Scientist: The target is a bacterial SCP domain-containing protein: MTISSRNSIGSNLTVQEVQQLIRLHNKARTDAGVMPVIWSKNLSIYAQQWADDLASIDCDLRHRPRSGKWKQEYGENLFMGTSGYYGVADAVKSWESEKIYYHGEELNSSNCHDSGHYTQIVWKNTEQIGCAKAECDGNLIVVCNYNPPGNVLGQKPY

The starting minibinder is: MKKKKKLFYLLKLKKAKRAFEEMKKKFPNFKVYYKEKGDGFLFYVKDKDGNTILKFWYDSNPPYK

Computed backbone of the complex, before any changes:
């Protein structure tokens, strides 16, 4: 799966960054035995709105809230760290590194806390991904959204 | 409910301490610090002169529903 045009991205990511995000997600998904995800321009637009809000308001990480204007309607992985030391590939590697804490159980509040970045990446029912980046105060923010959302209580990623 | 909130905090702190040990291994010649920030933790890596050379946010990723 390849993005070769900036018009199909939906966010401030470069074509190369989108290709990295797709490839790394789908590598992890192949290793877990689940089908690849495809890029969604609409999810990328959605992710960019949140990334921009985080960067403009206080340059801090928080998930979209459960209600209101910014209500979280899709799965969500967040990353933030020093620009230039971290790129989009590092965000995926950081999320995937939680694999060592996942042991095949159904999601609950406790284990989602330990491994939820990884389980969203490999969530078998998730079909689409869209991501964005922003910068603030010398830090890179990466937001990825997932449709259908993963990390549903009582279900397994695979 | 009060006991459930305390359990969530203890789980987050356990995760932060693991990340802290991993960061110290990655940066053995630097000082690593962290503090609670939002629903997660902010990590700092500082050189000998006290300059922050790296920041990393480690958030919790709660269940969707």
């Amino acid at each position: 799966m390849t993005i070769s045009s900036r018009n199909s991205i939906g966010s401030n990511l470069t074509v190369q960054e989108v290709q990295q995000l797709i490839r790394l997600h789908n590598k992890a998904r192949t290793d877990a035995g689940v089908m690849p995800v495809i890029w969604s321009k609409n999810l990328s637009i959605y992710a960019q709105q949140w990334a921009d809000d985080l960067a403009s308001i206080d340059c801090d990480l928080r998930h979209r809230p459960r209600s209101g204007k910014w209500k979280q309607e899709y799965g969500e992985n967040l990353f933030m760290g020093t620009s230039g030391y971290y790129g989009v590939a590092d965000a995926v590697k950081s999320w995937e590194s939680e694999k060592i804490y996942y042991h095949g159980e159904e999601l609950n509040s406790s284990n989602c806390h330990d491994s939820g970045h990884y389980t969203q990446i490999v969530w078998k029912n998730t079909e689409q991904i869209g991501c964005a980046k922003a910068e603030c105060d010398g830090n890179l923010i990466v937001v990825c959204n997932y449709n259908p959302p993963g990390n549903v209580l009582g279900q397994k990623p695979y | 409910m009060k006991k459930k909130k305390k359990l969530f905090y203890l789980l987050k702190l356990k995760k932060a301490k693991r990340a802290f040990e991993e960061m110290k291994k990655k940066f053995p010649n630097f000082k690593v610090y962290y503090k609670e920030k939002g629903d997660g933790f902010l990590f700092y890596v500082k050189d000998k002169d006290g300059n922050t050379i790296l920041k990393f946010w480690y958030d919790s990723n709660p269940p969707y529903k």

All structures and binding effects here are computed predictions, not measurements.

Does changing binder phenylalanine 56 to leucine, proline 62 to lysine and tyrosine 64 to arginine tighten or loosen the complex?

Colleague: It greatly loosens the modelled complex. The binder's strand residue Phe56 originally rests against target Phe79 and Tyr86, and its loop residue Tyr64 against target Asn151. The mutant cannot be placed reliably, so the starting design remains the parent, the best so far and the basis for the next mutant.

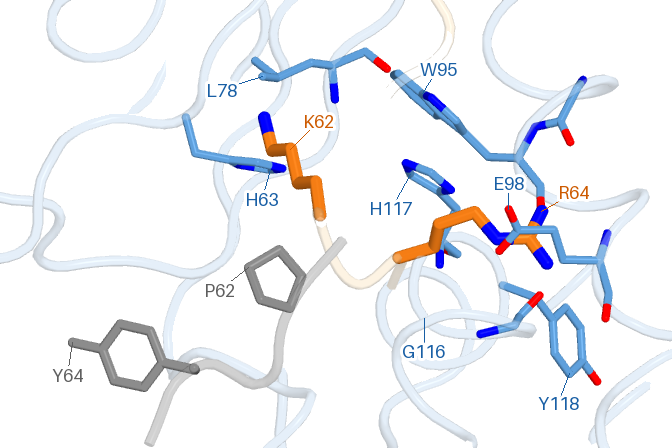
Tyrosine 64 to arginine and proline 62 to lysine are overlaid on the parent's pose near target His63 and His117, with old side chains gray, new ones orange and target residues blue. In every panel, a dashed line is a polar contact in that particular model; the text counts only contacts that most of the models share.

Scientist: True or false: changing leucine 42 to methionine, lysine 55 to glutamine and tyrosine 64 to arginine weakens the binder.

Colleague: True, predicted binding weakens. Binder Arg64 lands near target Arg66, where the positive charges may repel, and binder Trp57 loses its hydrogen bond to target Asp60.

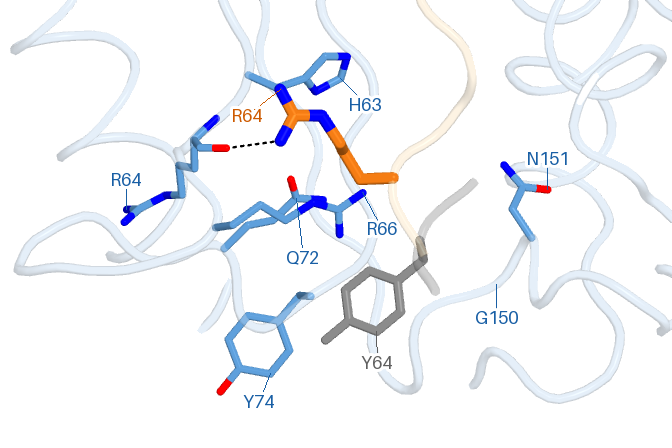
Binder tyrosine 64 to arginine appears beside target His63, Arg66 and Gln72.

Scientist: Would changing lysine 15 to glutamate, tryptophan 57 to tyrosine and proline 62 to leucine leave binding unaffected?

Colleague: No, predicted binding drops sharply, with no dependable pose. In the parent's helix, Lys15 forms a salt bridge with target Glu98, which glutamate could repel. Tyrosine may also fill less of the space against target Leu61 and Met80.

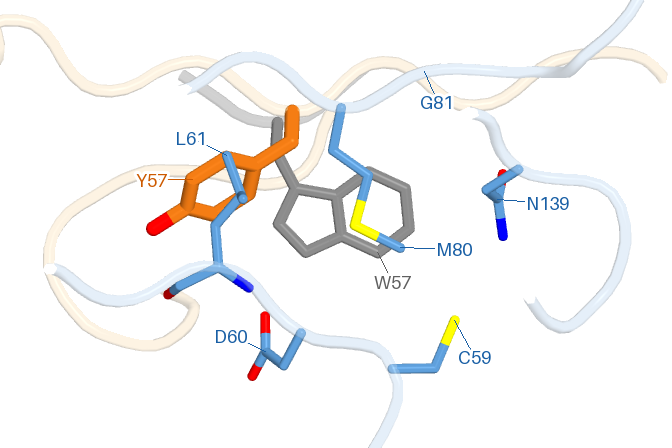
Tryptophan 57 to tyrosine is overlaid on the parent's pose near target Asp60, Leu61 and Met80.

Scientist: Is the complex tighter or looser after changing aspartate 39 to histidine, lysine 55 to serine and tryptophan 57 to glutamate?

Colleague: Far looser in the model, and its geometry is uncertain. Putting a charge where the binder's large ring covers target Leu61 and Met80 is a plausible cause, though not isolated.

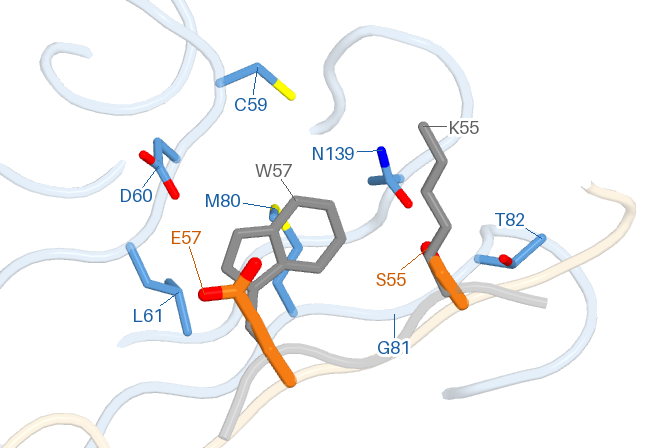
Tryptophan 57 to glutamate and lysine 55 to serine appear with target Leu61, Met80 and Thr82.

Scientist: True or false: changing arginine 18 to glutamine, phenylalanine 56 to leucine and proline 63 to glutamate weakens binding.

Colleague: False; computed binding barely shifts, and the parent stays. Binder position 18 loses a salt bridge to target Asp114 while position 63 gains one to target Arg66, perhaps an even trade. Binder Leu56 keeps the packing against target Phe79 and Tyr86.

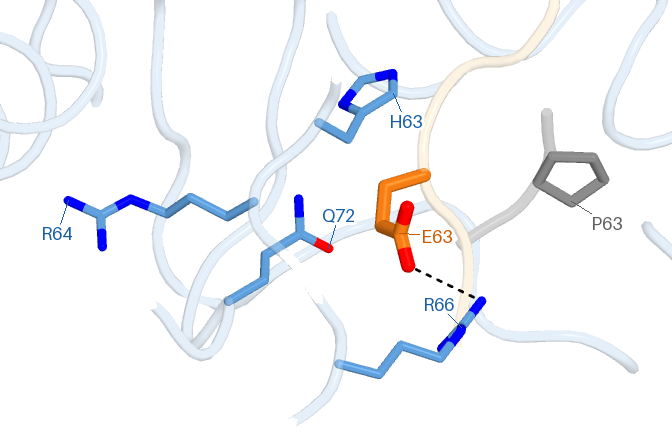
Proline 63 to glutamate appears near target Arg66, with the parent overlaid on the new pose.

Scientist: Is binding unaffected by changing lysine 15 to glutamate, phenylalanine 56 to methionine and asparagine 61 to phenylalanine?

Colleague: No, it is expected to fall steeply. No trustworthy pose emerges, but this mutant again reverses the charge facing target Glu98, adding to the suspicion that binder Lys15 matters.

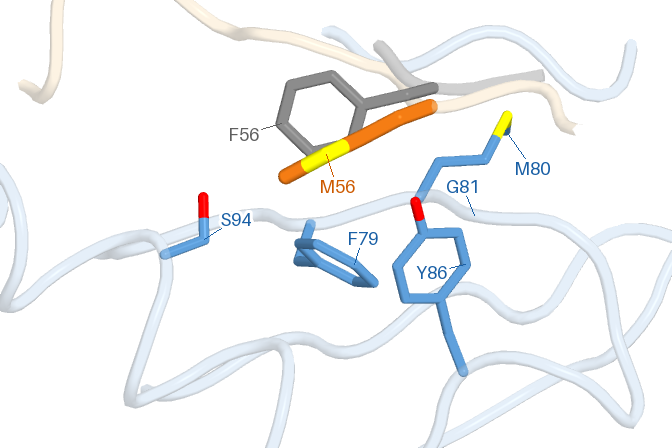
Phenylalanine 56 to methionine is shown with target Phe79 and Tyr86.

Scientist: Does changing lysine 12 to arginine, aspartate 39 to asparagine and leucine 54 to alanine tighten or loosen the complex?

Colleague: It loosens the predicted complex greatly, leaving the binder's placement unresolved. The parent's strand residue Leu54 lies against target Thr82 and Tyr85, and alanine may be too short to reach them.

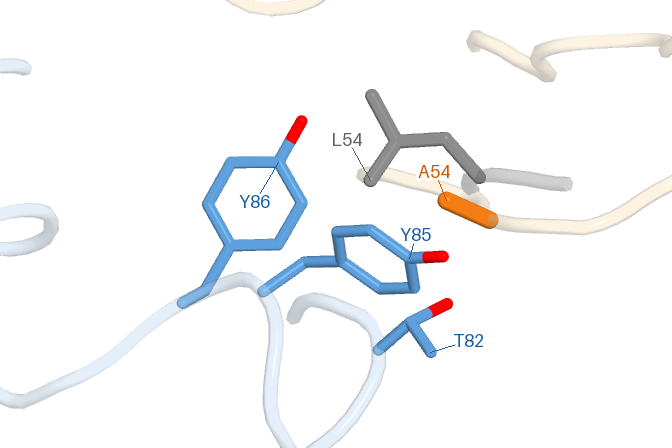
Leucine 54 to alanine appears beside target Thr82, Tyr85 and Tyr86.

Scientist: True or false: changing lysine 12 to leucine, glutamate 22 to alanine and lysine 55 to leucine weakens binding.

Colleague: True, the prediction is much weaker. Alanine cannot make the hydrogen bond from binder Glu22 to target Tyr101, but without a credible pose the cause stays open.

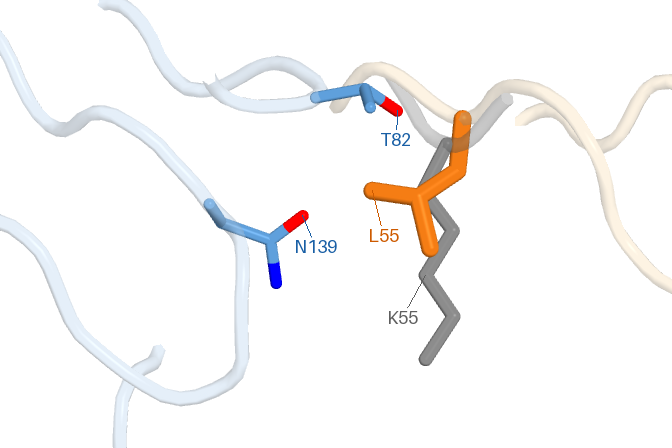
Lysine 55 to leucine is shown with target Thr82 and Asn139.

Scientist: Would binding stay the same after changing glutamate 22 to arginine, tyrosine 58 to arginine and proline 62 to glutamine?

Colleague: No, computed binding plunges, with no reliable arrangement. The parent's Glu22 and Tyr58 hydrogen-bond to target Tyr101 and Glu98 respectively, and long, positive arginines may fit those sites poorly.

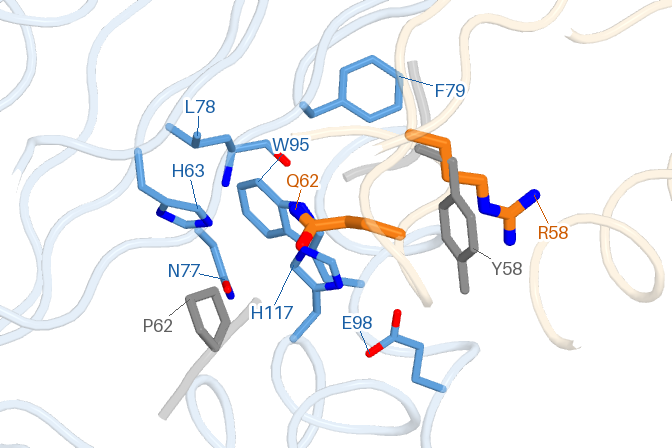
Proline 62 to glutamine and tyrosine 58 to arginine are overlaid on the parent's pose near target His63 and Glu98.

Scientist: Does the complex tighten or loosen on changing phenylalanine 56 to methionine, proline 63 to asparagine and lysine 65 to leucine?

Colleague: It loosens in the model. Yet binder Met56 preserves the packing, and the tail gains hydrogen bonds to target Gln72 and Asn151, so the contacts don't explain the loss.

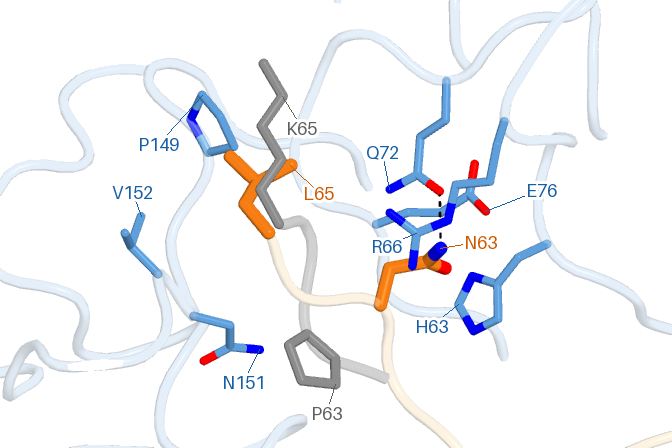
Proline 63 to asparagine and lysine 65 to leucine appear near target Gln72 and Asn151, with the parent overlaid on the new pose.

Scientist: True or false: changing leucine 11 to methionine, glutamate 22 to arginine and lysine 65 to arginine weakens binding.

Colleague: True, as predicted here. Binder Arg22 only grazes target Tyr101, giving up a hydrogen bond, and binder Trp57 loses its bond to target Asp60. These losses may outweigh new contacts with target His113 and Pro149.

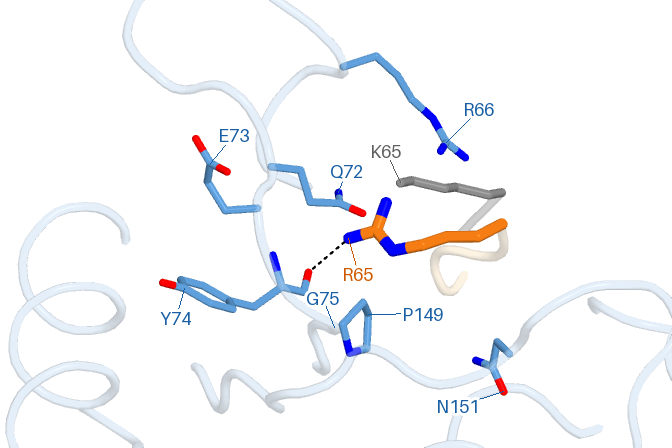
Lysine 65 to arginine is shown with target Pro149 and Asn151.

Scientist: Would changing phenylalanine 8 to aspartate, lysine 55 to glutamine and phenylalanine 56 to leucine leave binding unaffected?

Colleague: No, predicted binding rises, and this mutant becomes the parent. Binder Gln55 retains the backbone bonds to target Thr82, and binder Leu56 still meets target Phe79 and Tyr86. Helix position 8 gives up its contact with target Ser109. None of this clearly explains the gain.

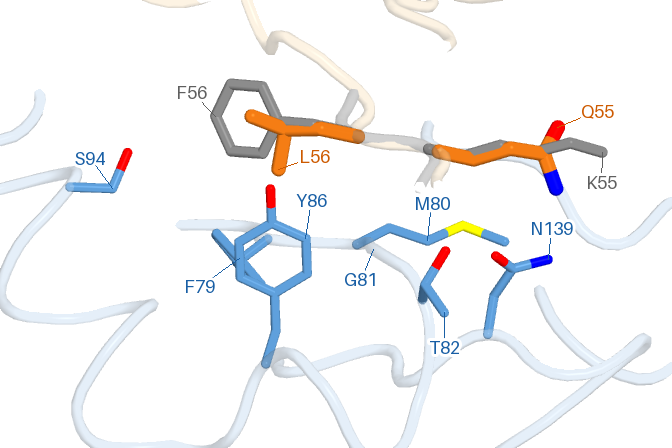
Lysine 55 to glutamine and phenylalanine 56 to leucine appear with target Phe79, Thr82 and Tyr86.

Scientist: Does changing lysine 3 to serine and lysine 12 to serine tighten or loosen the complex?

Colleague: It tightens the modelled complex, and both replacements carry forward. On the binder's helix, position 3 has no lasting contact, and Ser12 only brushes target His113, where lysine used to pack. Trimming a very positive helix might help, but no new contact accounts for it.

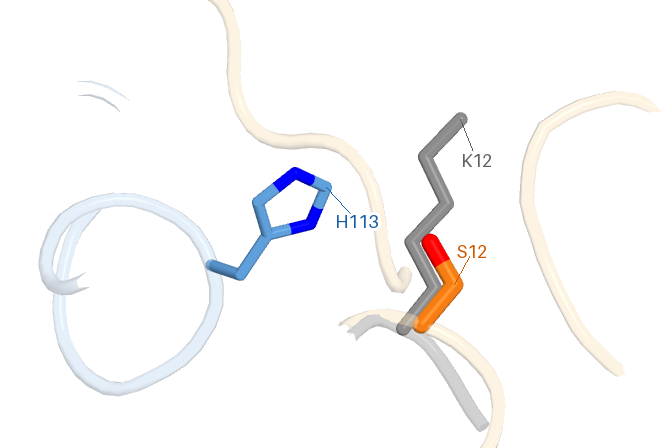
Lysine 12 to serine is shown beside target His113.

Scientist: True or false: changing glutamate 36 to proline, isoleucine 53 to valine and tyrosine 64 to arginine weakens binding.

Colleague: True, predicted binding is far weaker. This parent's Tyr64 nestles against target Ser109, Cys112, Asn151 and Leu153, whereas arginine meets only target Pro149. The other two positions make no steady contact, though proline could disturb the binder's first strand.

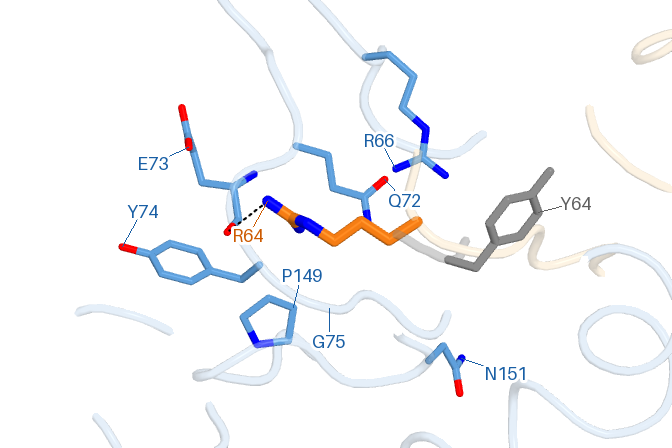
Tyrosine 64 to arginine appears with target Arg66, Pro149 and Asn151.

Scientist: Is binding unchanged by taking leucine 11 to phenylalanine, aspartate 39 to asparagine and glutamine 55 to leucine?

Colleague: No, computed binding falls a long way. Binder loop position 39 loses its hold on target Leu61, Arg62 and His63. Binder Leu55 keeps the backbone pairing, but its nonpolar side chain cannot hydrogen-bond to target Asn139. Either loss could contribute.

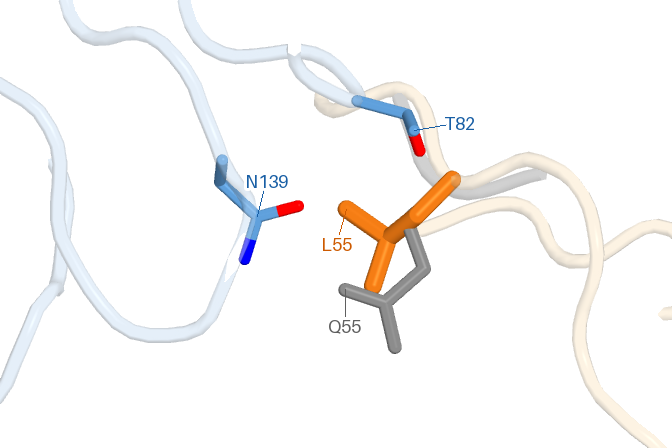
Glutamine 55 to leucine is shown with target Thr82 and Asn139.

Scientist: Is the complex tighter or looser after changing leucine 7 to isoleucine and leucine 42 to methionine?

Colleague: Neither; modelled binding is about the same, so the parent stays. Met42, on the binder's second strand, settles against target Met80, while binder Gln55 loses its bond to target Asn139, possibly cancelling any benefit.

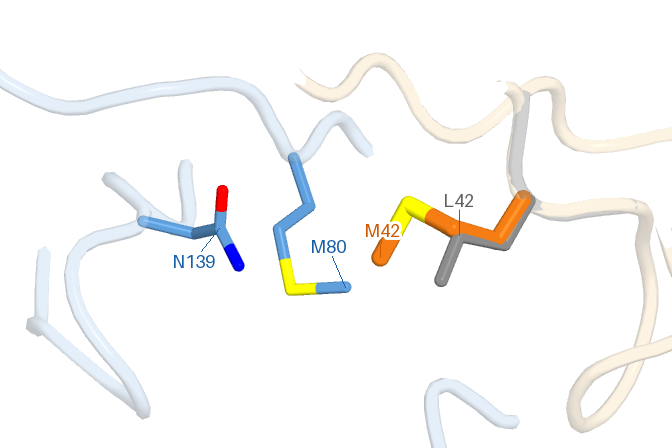
Leucine 42 to methionine appears beside target Met80 and Asn139.

Scientist: True or false: changing tyrosine 58 to leucine, proline 62 to lysine and tyrosine 64 to arginine weakens binding.

Colleague: False, predicted binding strengthens, making this the parent. The pose shifts, and binder Arg64 hydrogen-bonds to target Gln72 and the backbone of target Tyr74, while pairing its own backbone with target Asn151 and Leu153. Binder Leu58 and Lys62 make little contact. Removing proline may let the tail rearrange, but the same replacements at 62 and 64 fare badly in the first mutant, so context seems to matter.

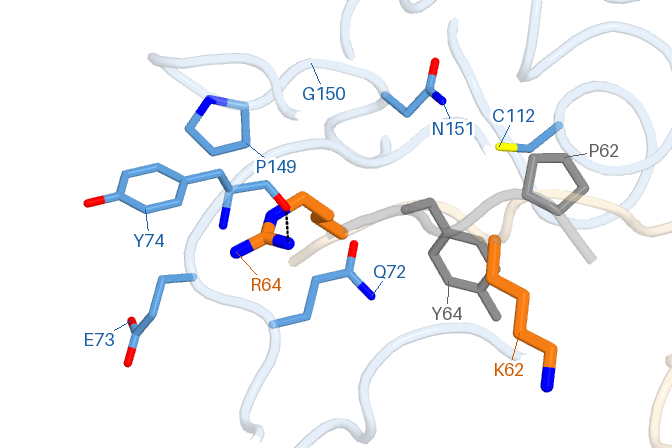
Tyrosine 64 to arginine and proline 62 to lysine appear with target Gln72, Tyr74 and Asn151.

Scientist: Would changing aspartate 8 to glutamate, leucine 54 to arginine and arginine 64 to glutamine leave binding unaffected?

Colleague: No, expected binding drops heavily, with no convincing pose. Binder position 54 trades a hydrophobic side chain for a charged one beside target Tyr85 and Tyr86, and the shorter glutamine may miss arginine's partners.

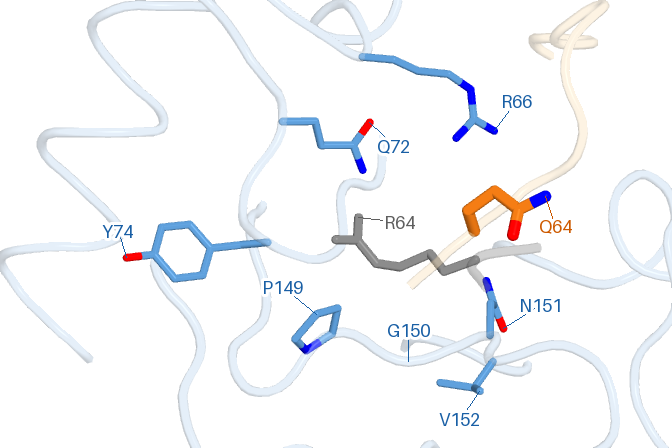
Arginine 64 to glutamine is shown with target Gln72, Tyr74 and Pro149.

Scientist: Does changing phenylalanine 27 to tyrosine, leucine 54 to isoleucine and leucine 56 to phenylalanine tighten or loosen the complex?

Colleague: It loosens greatly in the model, which cannot place the binder confidently. Both leucines lie against the target's aromatic patch around Tyr86. Earlier parents accommodate Phe56, so isoleucine's different branching is a suspect, though unproven.

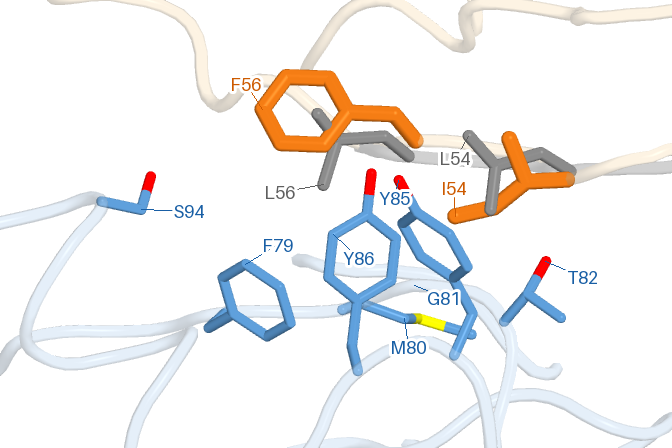
Leucine 56 to phenylalanine and leucine 54 to isoleucine are overlaid on the parent's pose near target Phe79, Tyr85 and Tyr86.

Scientist: Which design is best overall?

Colleague: The current parent, carrying Ser3, Asp8, Ser12, Gln55, Leu56, Leu58, Lys62 and Arg64. It has a confidently modelled interface and is predicted to bind far better than the start: MKSKKKLDYLLSLKKAKRAFEEMKKKFPNFKVYYKEKGDGFLFYVKDKDGNTILQLWLDSNKPRK

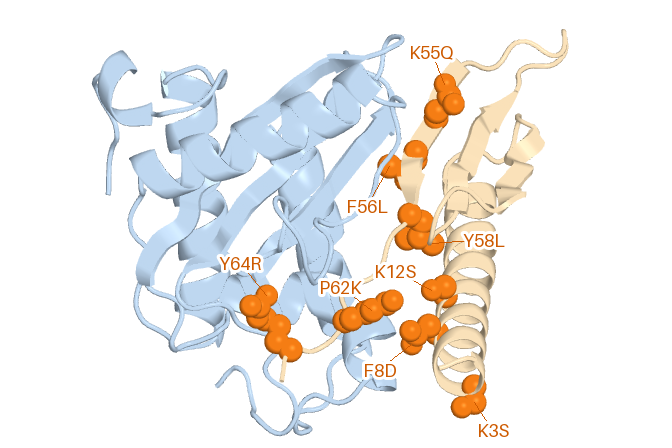
The whole final complex shows the target in pale blue and the binder in pale orange, with side chains that differ from the start as orange spheres.

Scientist: What does this target want from a binder?

Colleague: The predictions favor a binder strand that pairs its backbone with target Met80 and Thr82. On it, leucines at 54 and 56 cover target Phe79, Tyr85 and Tyr86, polar glutamine suits 55, and tryptophan at 57 combines broad packing with a hydrogen bond to target Asp60.

On the binder's helix, they favor hydrophobic Leu11 against target Ser110 and His113, and positive Lys15 and Arg18 opposite target Glu98 and Asp114. In the tail, polar residues at 59 to 61 bond to the target's histidines, and Pro63 rests against target Cys112 and Leu153. Binder Arg64 reaches target Gln72 and Tyr74, but belongs to an improved mutant only alongside both Leu58 and Lys62.

The predictions argue against glutamate at binder position 15, leucine at 55, and replacing Glu22, Leu54 or Trp57. Each of those warnings comes from mutants with several replacements, so the blame is inferred.